# An antibody Fv against a lysine-centred site on a pili assembly chaperone

A lysine on a strand of the target, a pili assembly chaperone from Enterobacteriaceae, distinguished the site examined here, offering both a charged tip and a long hydrocarbon stem. The binder was an antibody Fv with a heavy chain (HC) and a light chain (LC). All complexes were modelled, and all binding outcomes were predicted from them rather than measured.

Target sequence: MLPPVQRIDAMMNGQVKVQGLPDINKLPADRESVFYFNVREIPPKSNKPNTLQIALQTRIKLFWRPKALENTSMKSPWQHKVTLIRNGQDFTVNNPTPYYVIISNASAKKGGNPPAGFTPLMMEPKTSAPLNAKMDSVPVLTYINDYGARMPLYFKCTGNNCQVDEEQSRKG

Starting Fv: VH: QVQLQESGPGLVKPSQTLSLTCSFSGFSLTDPNNAVGWIRQPSGKGLEWLAHIWSDDYKDYNPSLKSRLTISKDTSKNQVSLKITSVTAADTAVYFCARLYRSVMAFLSWGQGTLVTVSS VL: DIQMTQSTSSLSASVGDRVTITCRASQSIEKKLNWYQQKPGKAVKLLIYWASRLHSGVPSRFSGSGSGTDYTLTISSLQQEDFATYFCQQHRGYPWTFGQGTKLEIK

Computed backbone of the complex, before any changes:
């Protein structure tokens, strides 16, 4: 279902309602699903000659969470189940959960700048991905929670295998 | 040290259920990063992914075959089974099981394969 | 479904040659691509994962590269034991799919 075109004047807010399709019960009950919602900005017409007009489009991710997964998320962040595997300066991020995990930053310390070349990761359920950044030390990762807040993941390593330090990560 | 071996019936009649077993050693499904998957190869053709099962019983199936496939595991026996219902000649293939490892998202070790022929 | 195309089904080469095998995806797969080697009577072997990472125990003459939809496997100096069939495989989306294979034969 596509939302209708909505006009929003400068400095104003608009709302778009998203409704589930009749077949939403066909989605997996044991994992999150992702959908994309496109918001396209349509610029006003220009009467000036030789004026370039650009229409901008923003792609927004929409996550569907089955009811069975909601109860689990209320006890502790599923992002704390993320692990790292170290190979020299390379790190692999492992998501063993049925949830998406969004990693927005990696740095030597909380709030630090990421190494050159780092790009945010959207971790699919049950997957791993390379960090795509060379790190001299075990990184602090930053994830995005359900409310859009940036939250730290600190790690403790035994050899090359790293698990989230629950105590430090809860302190922020 | 990692070894996987497929066992199956060799010959199956159309409309019957094909049952396959993968027995493995050198790794365990107590490790959450391990899964076992099934891949098949019809004669002279490419490989087709069928399904895999993770140590926590989380499963993925090829959507085109999902209604006919059942994957299951017995962690204590180091075994994974695949059933394919209502087989036809199109299910004739060599069937492989393989270790899937989460940290590389690849099939690290494969069995030798077992031929299953569907014929009257 | 994401289709993986290996445009060359058979390739002839001599020992010592540099060989490149290509694989194209029907849409971007974000380097979520593996390369495998298959020989008759032998277990399939993983060579490369995440497009360019060399699996442990695989000789350094093998390398992978690519991004988006276009990927390559390169053997820098072909050895006798490298005559085999090579498959690419994507894990960007379900179903996971393989290329049709490229058979590398002795010239």
């Amino acid at each position: 279902m596509l939302p209708p075109v909505q006009r929003i004047d400068a400095m104003m807010n608009g709302q778009v309602k998203v409704q589930g399709l009749p077949d939403i019960n066909k989605l997996p009950a044991d994992r999150e699903s992702v959908f994309y919602f496109n918001v396209r900005e349509i610029p006003p017409k220009s009467n000036k000659p030789n004026t370039l007009q650009i229409a901008l489009q923003t792609r927004i991710k929409l996550f569907w969470r089955p009811k069975a997964l909601e109860n689990t998320s209320m006890k502790s962040p599923w992002q704390h189940k993320v692990t790292l595997i170290r190979n020299g300066q390379d790190f692999t991020v492992n998501n063993p959960t049925p949830y998406y995990v969004i990693i927005s930053n990696a740095s030597a310390k909380k709030g630090g700048n990421p190494p050159a070349g780092f790009t945010p990761l959207m971790m699919e359920p049950k997957t791993s991905a390379p960090l795509n950044a060379k790190m001299d030390s075990v990184p602090v990762l930053t994830y995005i929670n359900d409310y859009g807040a940036r939250m730290p993941l600190y790690f403790k390593c035994t050899g090359n295998n790293c698990q989230v330090d629950e105590e430090q990560s809860r302190k922020g | 040290q990692v070894q996987l071996q497929e066992s199956g019936p060799g010959l199956v009649k159309p409309s019957q259920t094909l049952s396959l077993t993968c027995s493995f050693s050198g790794f365990s499904l107590t490790d959450p990063n391990n899964a076992v998957g099934w891949i098949r190869q019809p004669s002279g053709k490419g490989l087709e992914w069928l399904a895999h099962i993770w140590s926590d019983d989380y499963k993925d199936y090829n959507p085109s075959l999902k209604s006919r496939l059942t994957i299951s595991k017995d962690t204590s026996k180091n075994q994974v089974s695949l059933k394919i219902t209502s087989v036809t000649a199109a299910d004739t293939a060599v069937y492989f099981c393989a270790r899937l490892y989460r940290s590389v998202m690849a099939f690290l070790s494969w069995g030798q394969g077992t031929l299953v022929t569907v014929s009257s | 479904d994401i289709q993986m195309t290996q445009s060359t089904s058979s390739l002839s080469a001599s020992v010592g040659d540099r060989v490149t095998i290509t694989c194209r995806a029907s849409q971007s797969i974000e380097k979520k691509l593996n390369w495998y080697q298959q020989k008759p009577g032998k277990a399939v072997k993983l060579l490369i994962y995440w497009a360019s990472r060399l699996h442990s125990g695989v000789p350094s003459r093998f390398s992978g590269s690519g991004s988006g939809t276009d990927y390559t496997l390169t053997i820098s100096s072909l050895q006798q034991e490298d005559f085999a069939t090579y498959f690419c495989q994507q894990h960007r989306g379900y179903p996971w799919t393989f290329g049709q294979g490229t058979k590398l034969e002795i010239k």

Numbering is sequential along each chain, not by an antibody scheme, and residues without an HC or LC prefix belong to the target. The lysine, K126, lay between CDR-H2, which also reached the loop residue R31, and CDR-H3, which contacted N94, P96, T127 and S128. Each mutant was made from, and compared with, the parent sequence, meaning the best design up to that point.

## The S128 strand and its flanks

HC S103N/LC W50L replaced a serine whose backbone hydrogen-bonded to S128 and a tryptophan that lay against S128, A129 and P130. There was reason to expect much weaker binding from this mutant. It could not be placed reliably on the target. Loss of the broad indole surface may have mattered, but the swaps were not separated.

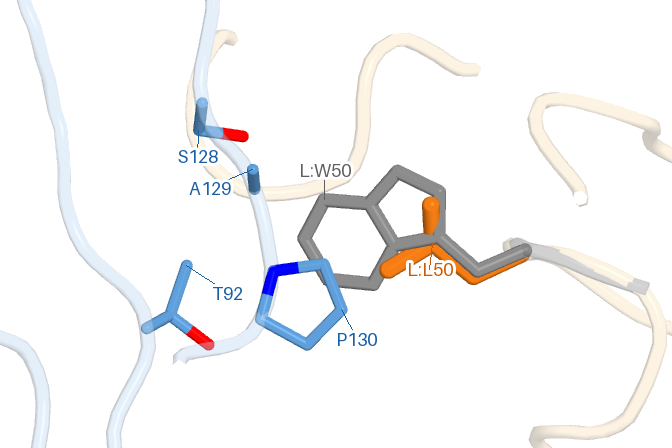
LC W50L is overlaid on the parent pose near T92, S128, A129 and P130, with the old side chain gray, the new one orange and target residues blue. In every panel, a dashed line is a polar contact in that particular model; the text counts only contacts that most of the models share.

HC Y58D/HC R102Y/LC R92L removed a tyrosine touching R31 and K126, an arginine spanning N94, P96, K126 and T127, and an LC salt bridge to E124. Predicted affinity fell far below that of the parent sequence. No dependable binding mode emerged, and no single swap could be blamed.

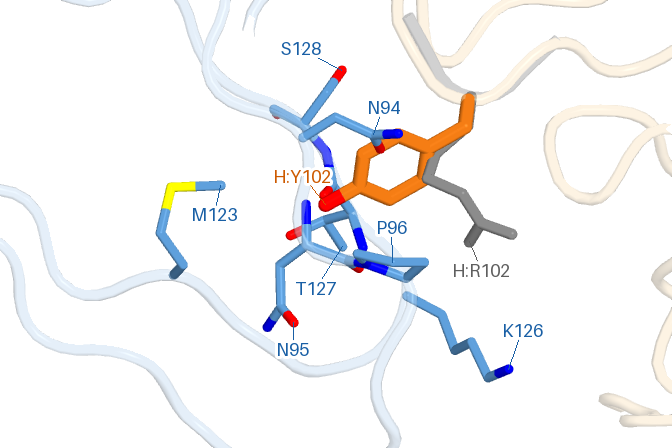
HC R102Y is overlaid on the parent pose beside N94, P96, K126 and T127.

LC W50T changed only the CDR-L2 tryptophan covering S128, A129 and P130. Relative to the parent sequence, modelled binding deteriorated sharply. The threonine's contacts were unresolved, but so small a side chain probably could not cover the strand and proline ring as an indole did.

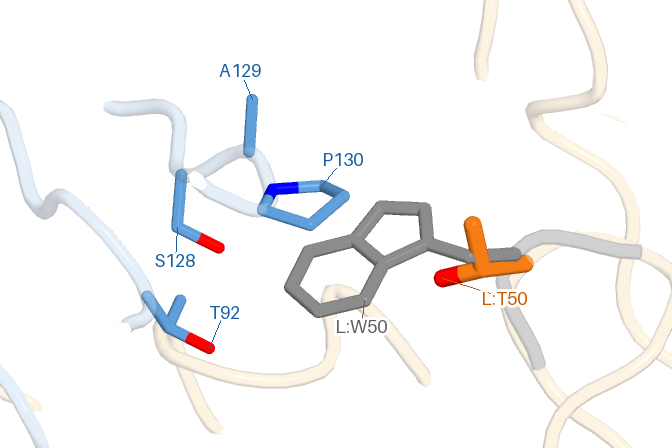
LC W50T is shown with T92, S128, A129 and P130.

HC R102Q/HC S103A/HC M105R altered the CDR-H3 arginine over N94 and P96, the serine at S128 and the methionine resting on T127. Introduced into the parent sequence, these swaps produced a large predicted loss in binding. The complex was poorly defined. Replacing nonpolar packing at T127 with a charge was one possible cause.

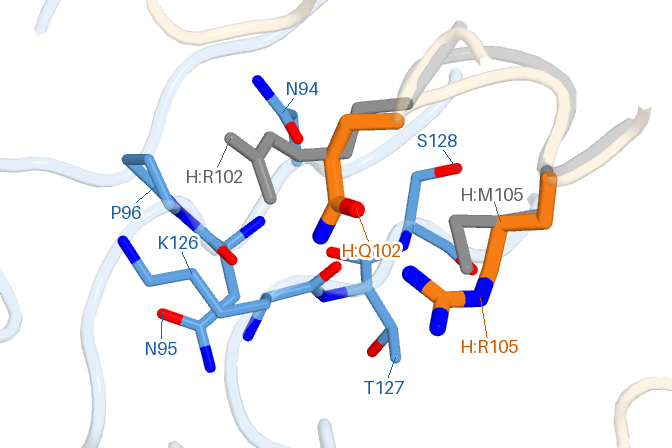
HC R102Q and HC M105R are overlaid on the parent pose near N94, P96, K126 and T127.

HC Y58Q/HC S103A/LC R92S exchanged the tyrosine at R31 and K126, the serine at S128 and the arginine paired with E124. Binding was expected to be about as strong as before, and the parent sequence was kept.

The Fv shifted, however. HC Q58 and LC S92 made no lasting contact, and the CDR-H2 salt bridges to K126 and R31 disappeared. HC A103 formed a backbone hydrogen bond to T92 and, like HC N33 and HC R102, settled against I85. This new packing may have offset the losses.

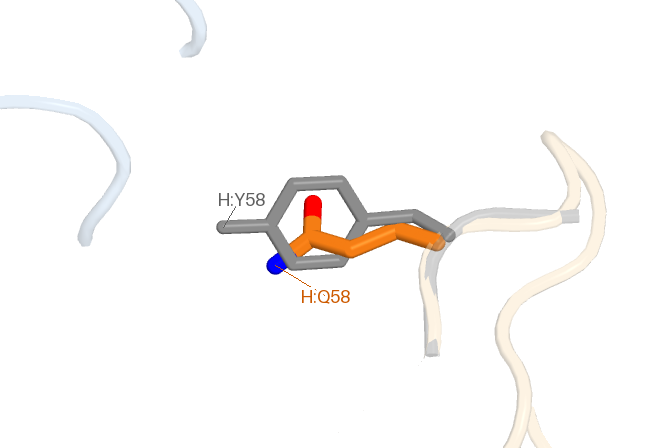
HC Y58Q is shown with the parent overlaid on the mutant's pose and no target residue near enough to draw.

## Around K126, T127 and R31

HC D56Q neutralised the CDR-H2 aspartate that formed a salt bridge with K126. Computed affinity was greatly diminished against the parent sequence. No trustworthy pose remained. Glutamine can hydrogen-bond to lysine but cannot balance its charge, which suggested that the ion pair mattered.

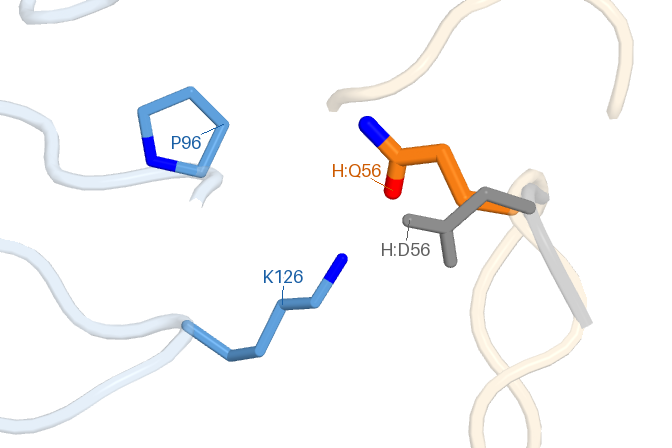
HC D56Q is overlaid on the parent pose beside P96 and K126.

HC M105T shortened the methionine lying against T127. For this mutant, predicted binding deteriorated severely. Its placement was uncertain, but a short, branched threonine probably lacked the reach of the flexible methionine.

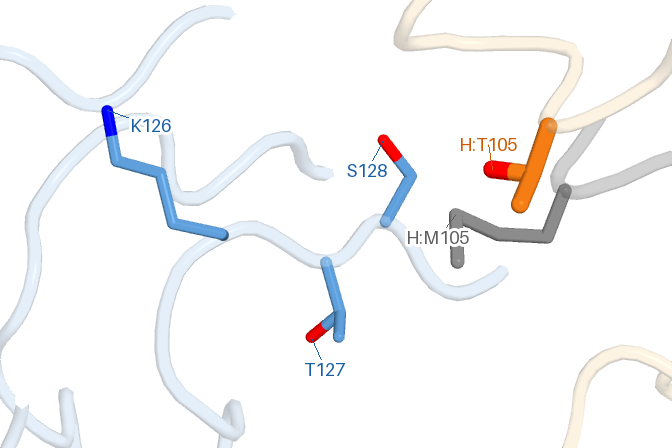
HC M105T is shown with K126, T127 and S128.

HC Y58L replaced the tyrosine that hydrogen-bonded to R31 and lay against both R31 and K126. In the parent sequence, this swap produced a large loss in modelled binding. The model gave no reliable contacts. Leucine has neither the flat ring nor the hydroxyl, and the original pose may have needed these; the earlier glutamine had been tolerated only with other swaps and a shifted pose.

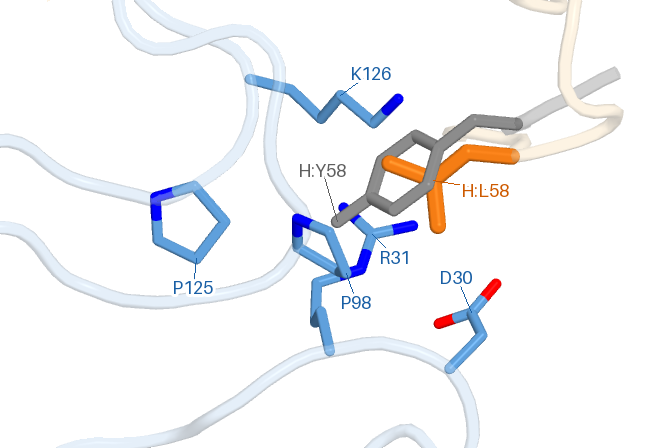
HC Y58L is shown with D30, R31, P98, P125 and K126.

HC R102Y/LC R92K changed the arginine spanning N94, P96, K126 and T127 and the arginine paired with E124. There was reason to expect far weaker binding. The Fv found no well-defined position. Because lysine preserved the LC charge, the rigid tyrosine ring was the likelier cause, although it was never tested alone.

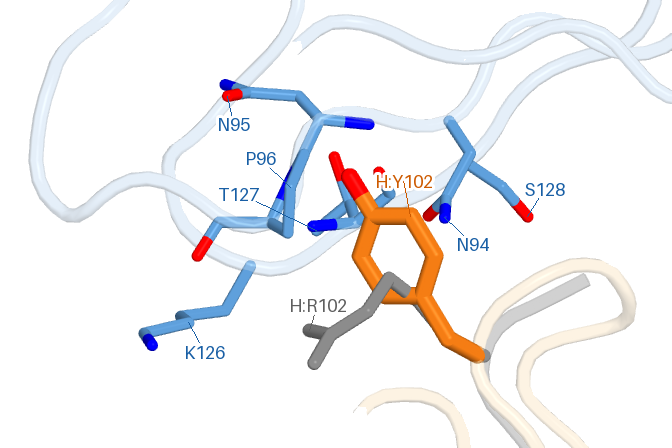
HC R102Y is overlaid on the parent pose among N94, P96, K126 and S128.

HC Y58N/HC K59D replaced the tyrosine at R31 and K126 and the adjacent lysine, whose backbone hydrogen-bonded to R31. Predicted affinity dropped steeply from that of the parent sequence. New contacts could not be assigned. Loss of the ring may have sufficed, as with leucine, so the effect of the charge reversal stayed unknown.

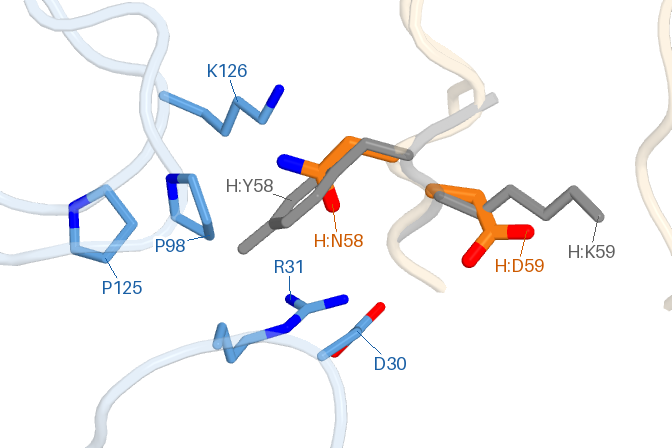
HC Y58N and HC K59D are overlaid on the parent pose near D30, R31, P125 and K126.

HC D60W put tryptophan in place of the aspartate salt-bridged to R31. Relative to the parent sequence, computed binding worsened greatly. The mutant lacked a credible pose. The bulky ring probably crowded the site while depriving R31 of a polar partner.

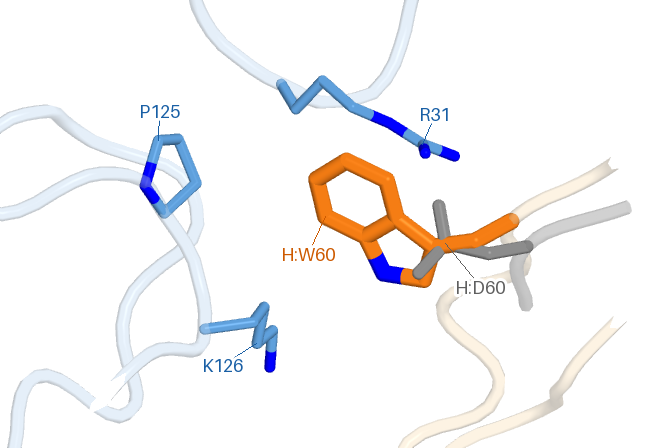
HC D60W is shown with R31, P125 and K126.

## The CDR-H2 and CDR-H3 surfaces

HC K59Y/HC V104E changed the lysine bonded through its backbone to R31 and a valine that only grazed S128. Together the swaps produced a predicted gain in binding, and this mutant became the parent sequence.

HC Y59 kept the backbone bond, and HC E104 made no persistent contact. Nearby, HC W54 came to rest on K126, while HC Y58 moved from R31 to D30. The swapped residues' own contacts did not explain the gain, which may have been indirect.

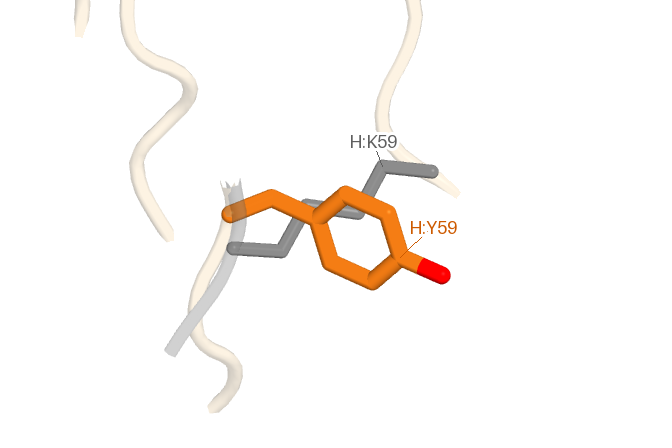
HC K59Y is shown with no target residue close enough to draw.

HC N33S/HC W54Q/HC S103T altered an asparagine against N94, the tryptophan on K126, and the serine at S128, which in this parent also touched I85 and T92. The mutant was expected to bind much more weakly. Its interface was unresolved. Uncovering the stem of K126 may have contributed, but that swap was not isolated.

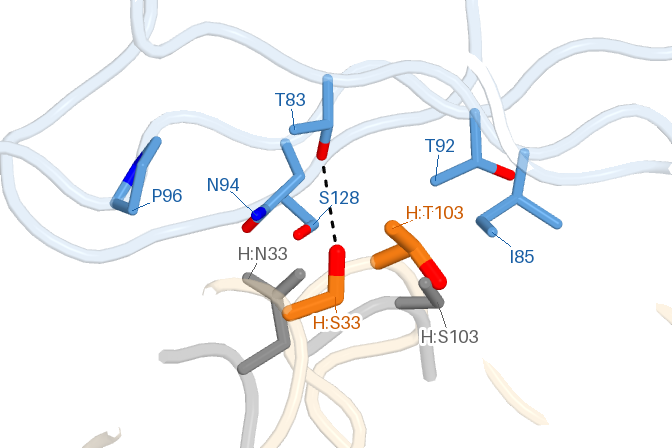
HC S103T and HC N33S are shown with I85, T92, N94 and S128.

HC D56T/HC M105Y replaced the aspartate paired with K126 and the methionine on T127. Modelled affinity was far lower than that of the parent sequence. No reliable complex was obtained. Both positions had been sensitive to single swaps, so either the lost charge or the altered packing could have been responsible.

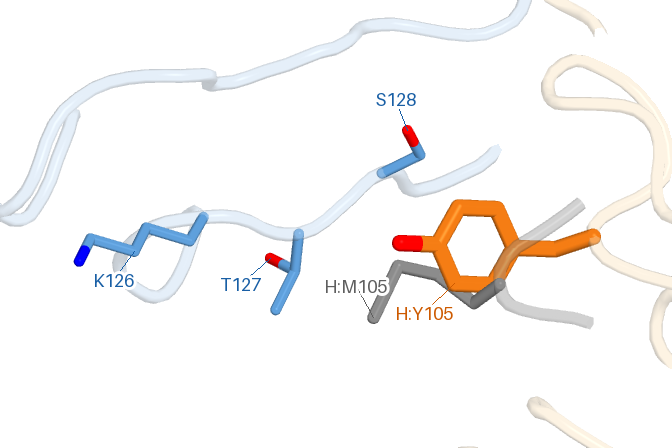
HC M105Y is shown with K126, T127 and S128.

HC S103T alone added a methyl group to the serine lying against I85 and T92 and bonded through its backbone to S128. Predicted binding deteriorated sharply relative to the parent sequence. Although the geometry was uncertain, a branch so near the backbone may have crowded the strands. This swap could also have accounted for the loss in the triple mutant that contained it.

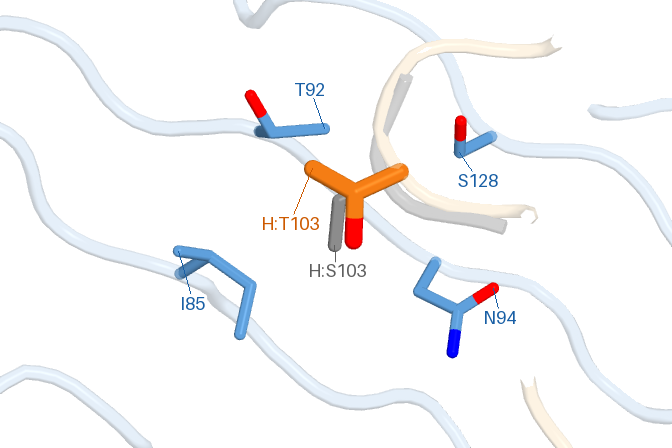
HC S103T is shown with I85, T92, N94 and S128.

## The N94–P96 patch and the R31 loop

HC R102M replaced the arginine that lay across N94, P96, K126 and T127 and hydrogen-bonded to the K126 backbone, with its own charge close to the lysine's. Introduced into the parent sequence, the swap produced a gain in computed binding and was carried forward.

Methionine lost the bond to K126 but kept the packing and the backbone bond to S128, and it also reached N95. HC Y58 left D30 for R31 and P125. The likely benefit was relief of charge repulsion by a flexible, nonpolar side chain that still filled the space.

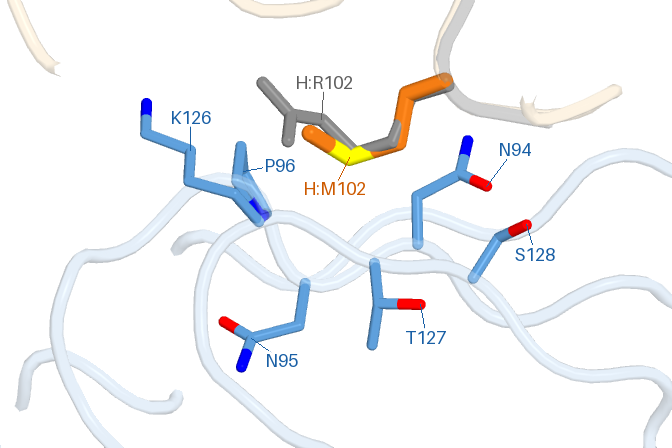
HC R102M is shown with N94, N95, P96, K126 and T127.

HC Y59K/HC D60N/HC M102L restored lysine at the position backbone-bonded to R31, neutralised the aspartate paired with R31, and exchanged the methionine over N94 to P96. There was reason to expect stronger binding, and this mutant replaced the parent sequence.

HC K59 kept the backbone bond, and HC N60 held R31 by a hydrogen bond instead of a salt bridge. HC L102 retained the methionine's contacts except N95. Leucine may have given up less flexibility on binding, but the contacts did not explain the gain, and no swap was isolated.

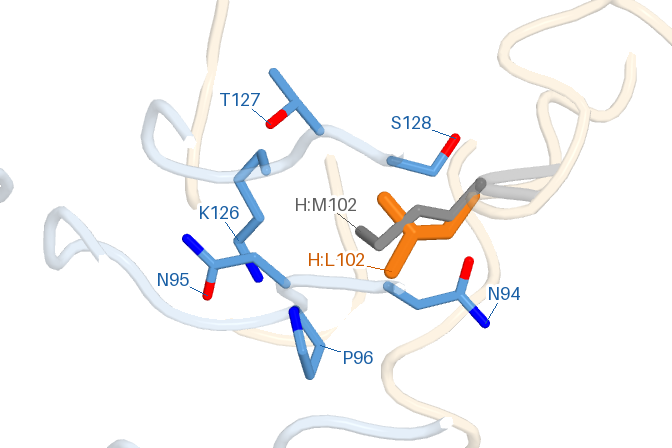
HC M102L is shown with N94, N95, P96, K126 and T127.

## The interface as a whole

That last mutant was the best design overall, with predicted binding far better than at the start. Its net changes were HC D60N/HC R102L/HC V104E.

Final Fv: VH: QVQLQESGPGLVKPSQTLSLTCSFSGFSLTDPNNAVGWIRQPSGKGLEWLAHIWSDDYKNYNPSLKSRLTISKDTSKNQVSLKITSVTAADTAVYFCARLYLSEMAFLSWGQGTLVTVSS VL: DIQMTQSTSSLSASVGDRVTITCRASQSIEKKLNWYQQKPGKAVKLLIYWASRLHSGVPSRFSGSGSGTDYTLTISSLQQEDFATYFCQQHRGYPWTFGQGTKLEIK

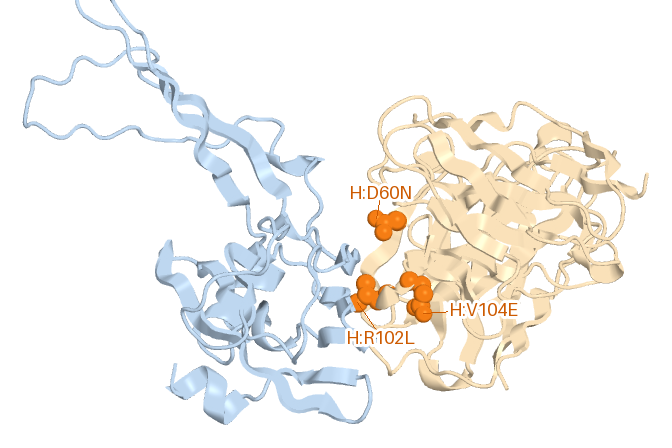
The final complex is shown with the target pale blue, the binder pale orange and side chains that differ from the start as orange spheres.

The predictions favored a binder that met both parts of K126, with aspartate at HC 56 for its charge and aromatic rings at HC 54 and HC 58 packed against it. Over N94 and P96, they favored methionine or leucine at HC 102 above a positively charged arginine. R31 was served by the backbone of HC 59 and a small hydrogen-bond acceptor at HC 60, which did not need to be charged. Along T127 to P130, the preferred residues were methionine at HC 105, a small unbranched residue at HC 103 and tryptophan at LC 50.

The predictions argued against neutralising HC 56, adding bulk at HC 60, branching at HC 103, or shrinking HC 58, HC 105 or LC 50 in this pose. Tyrosine and glutamine at HC 102 also looked unfavorable, although both appeared only alongside other swaps.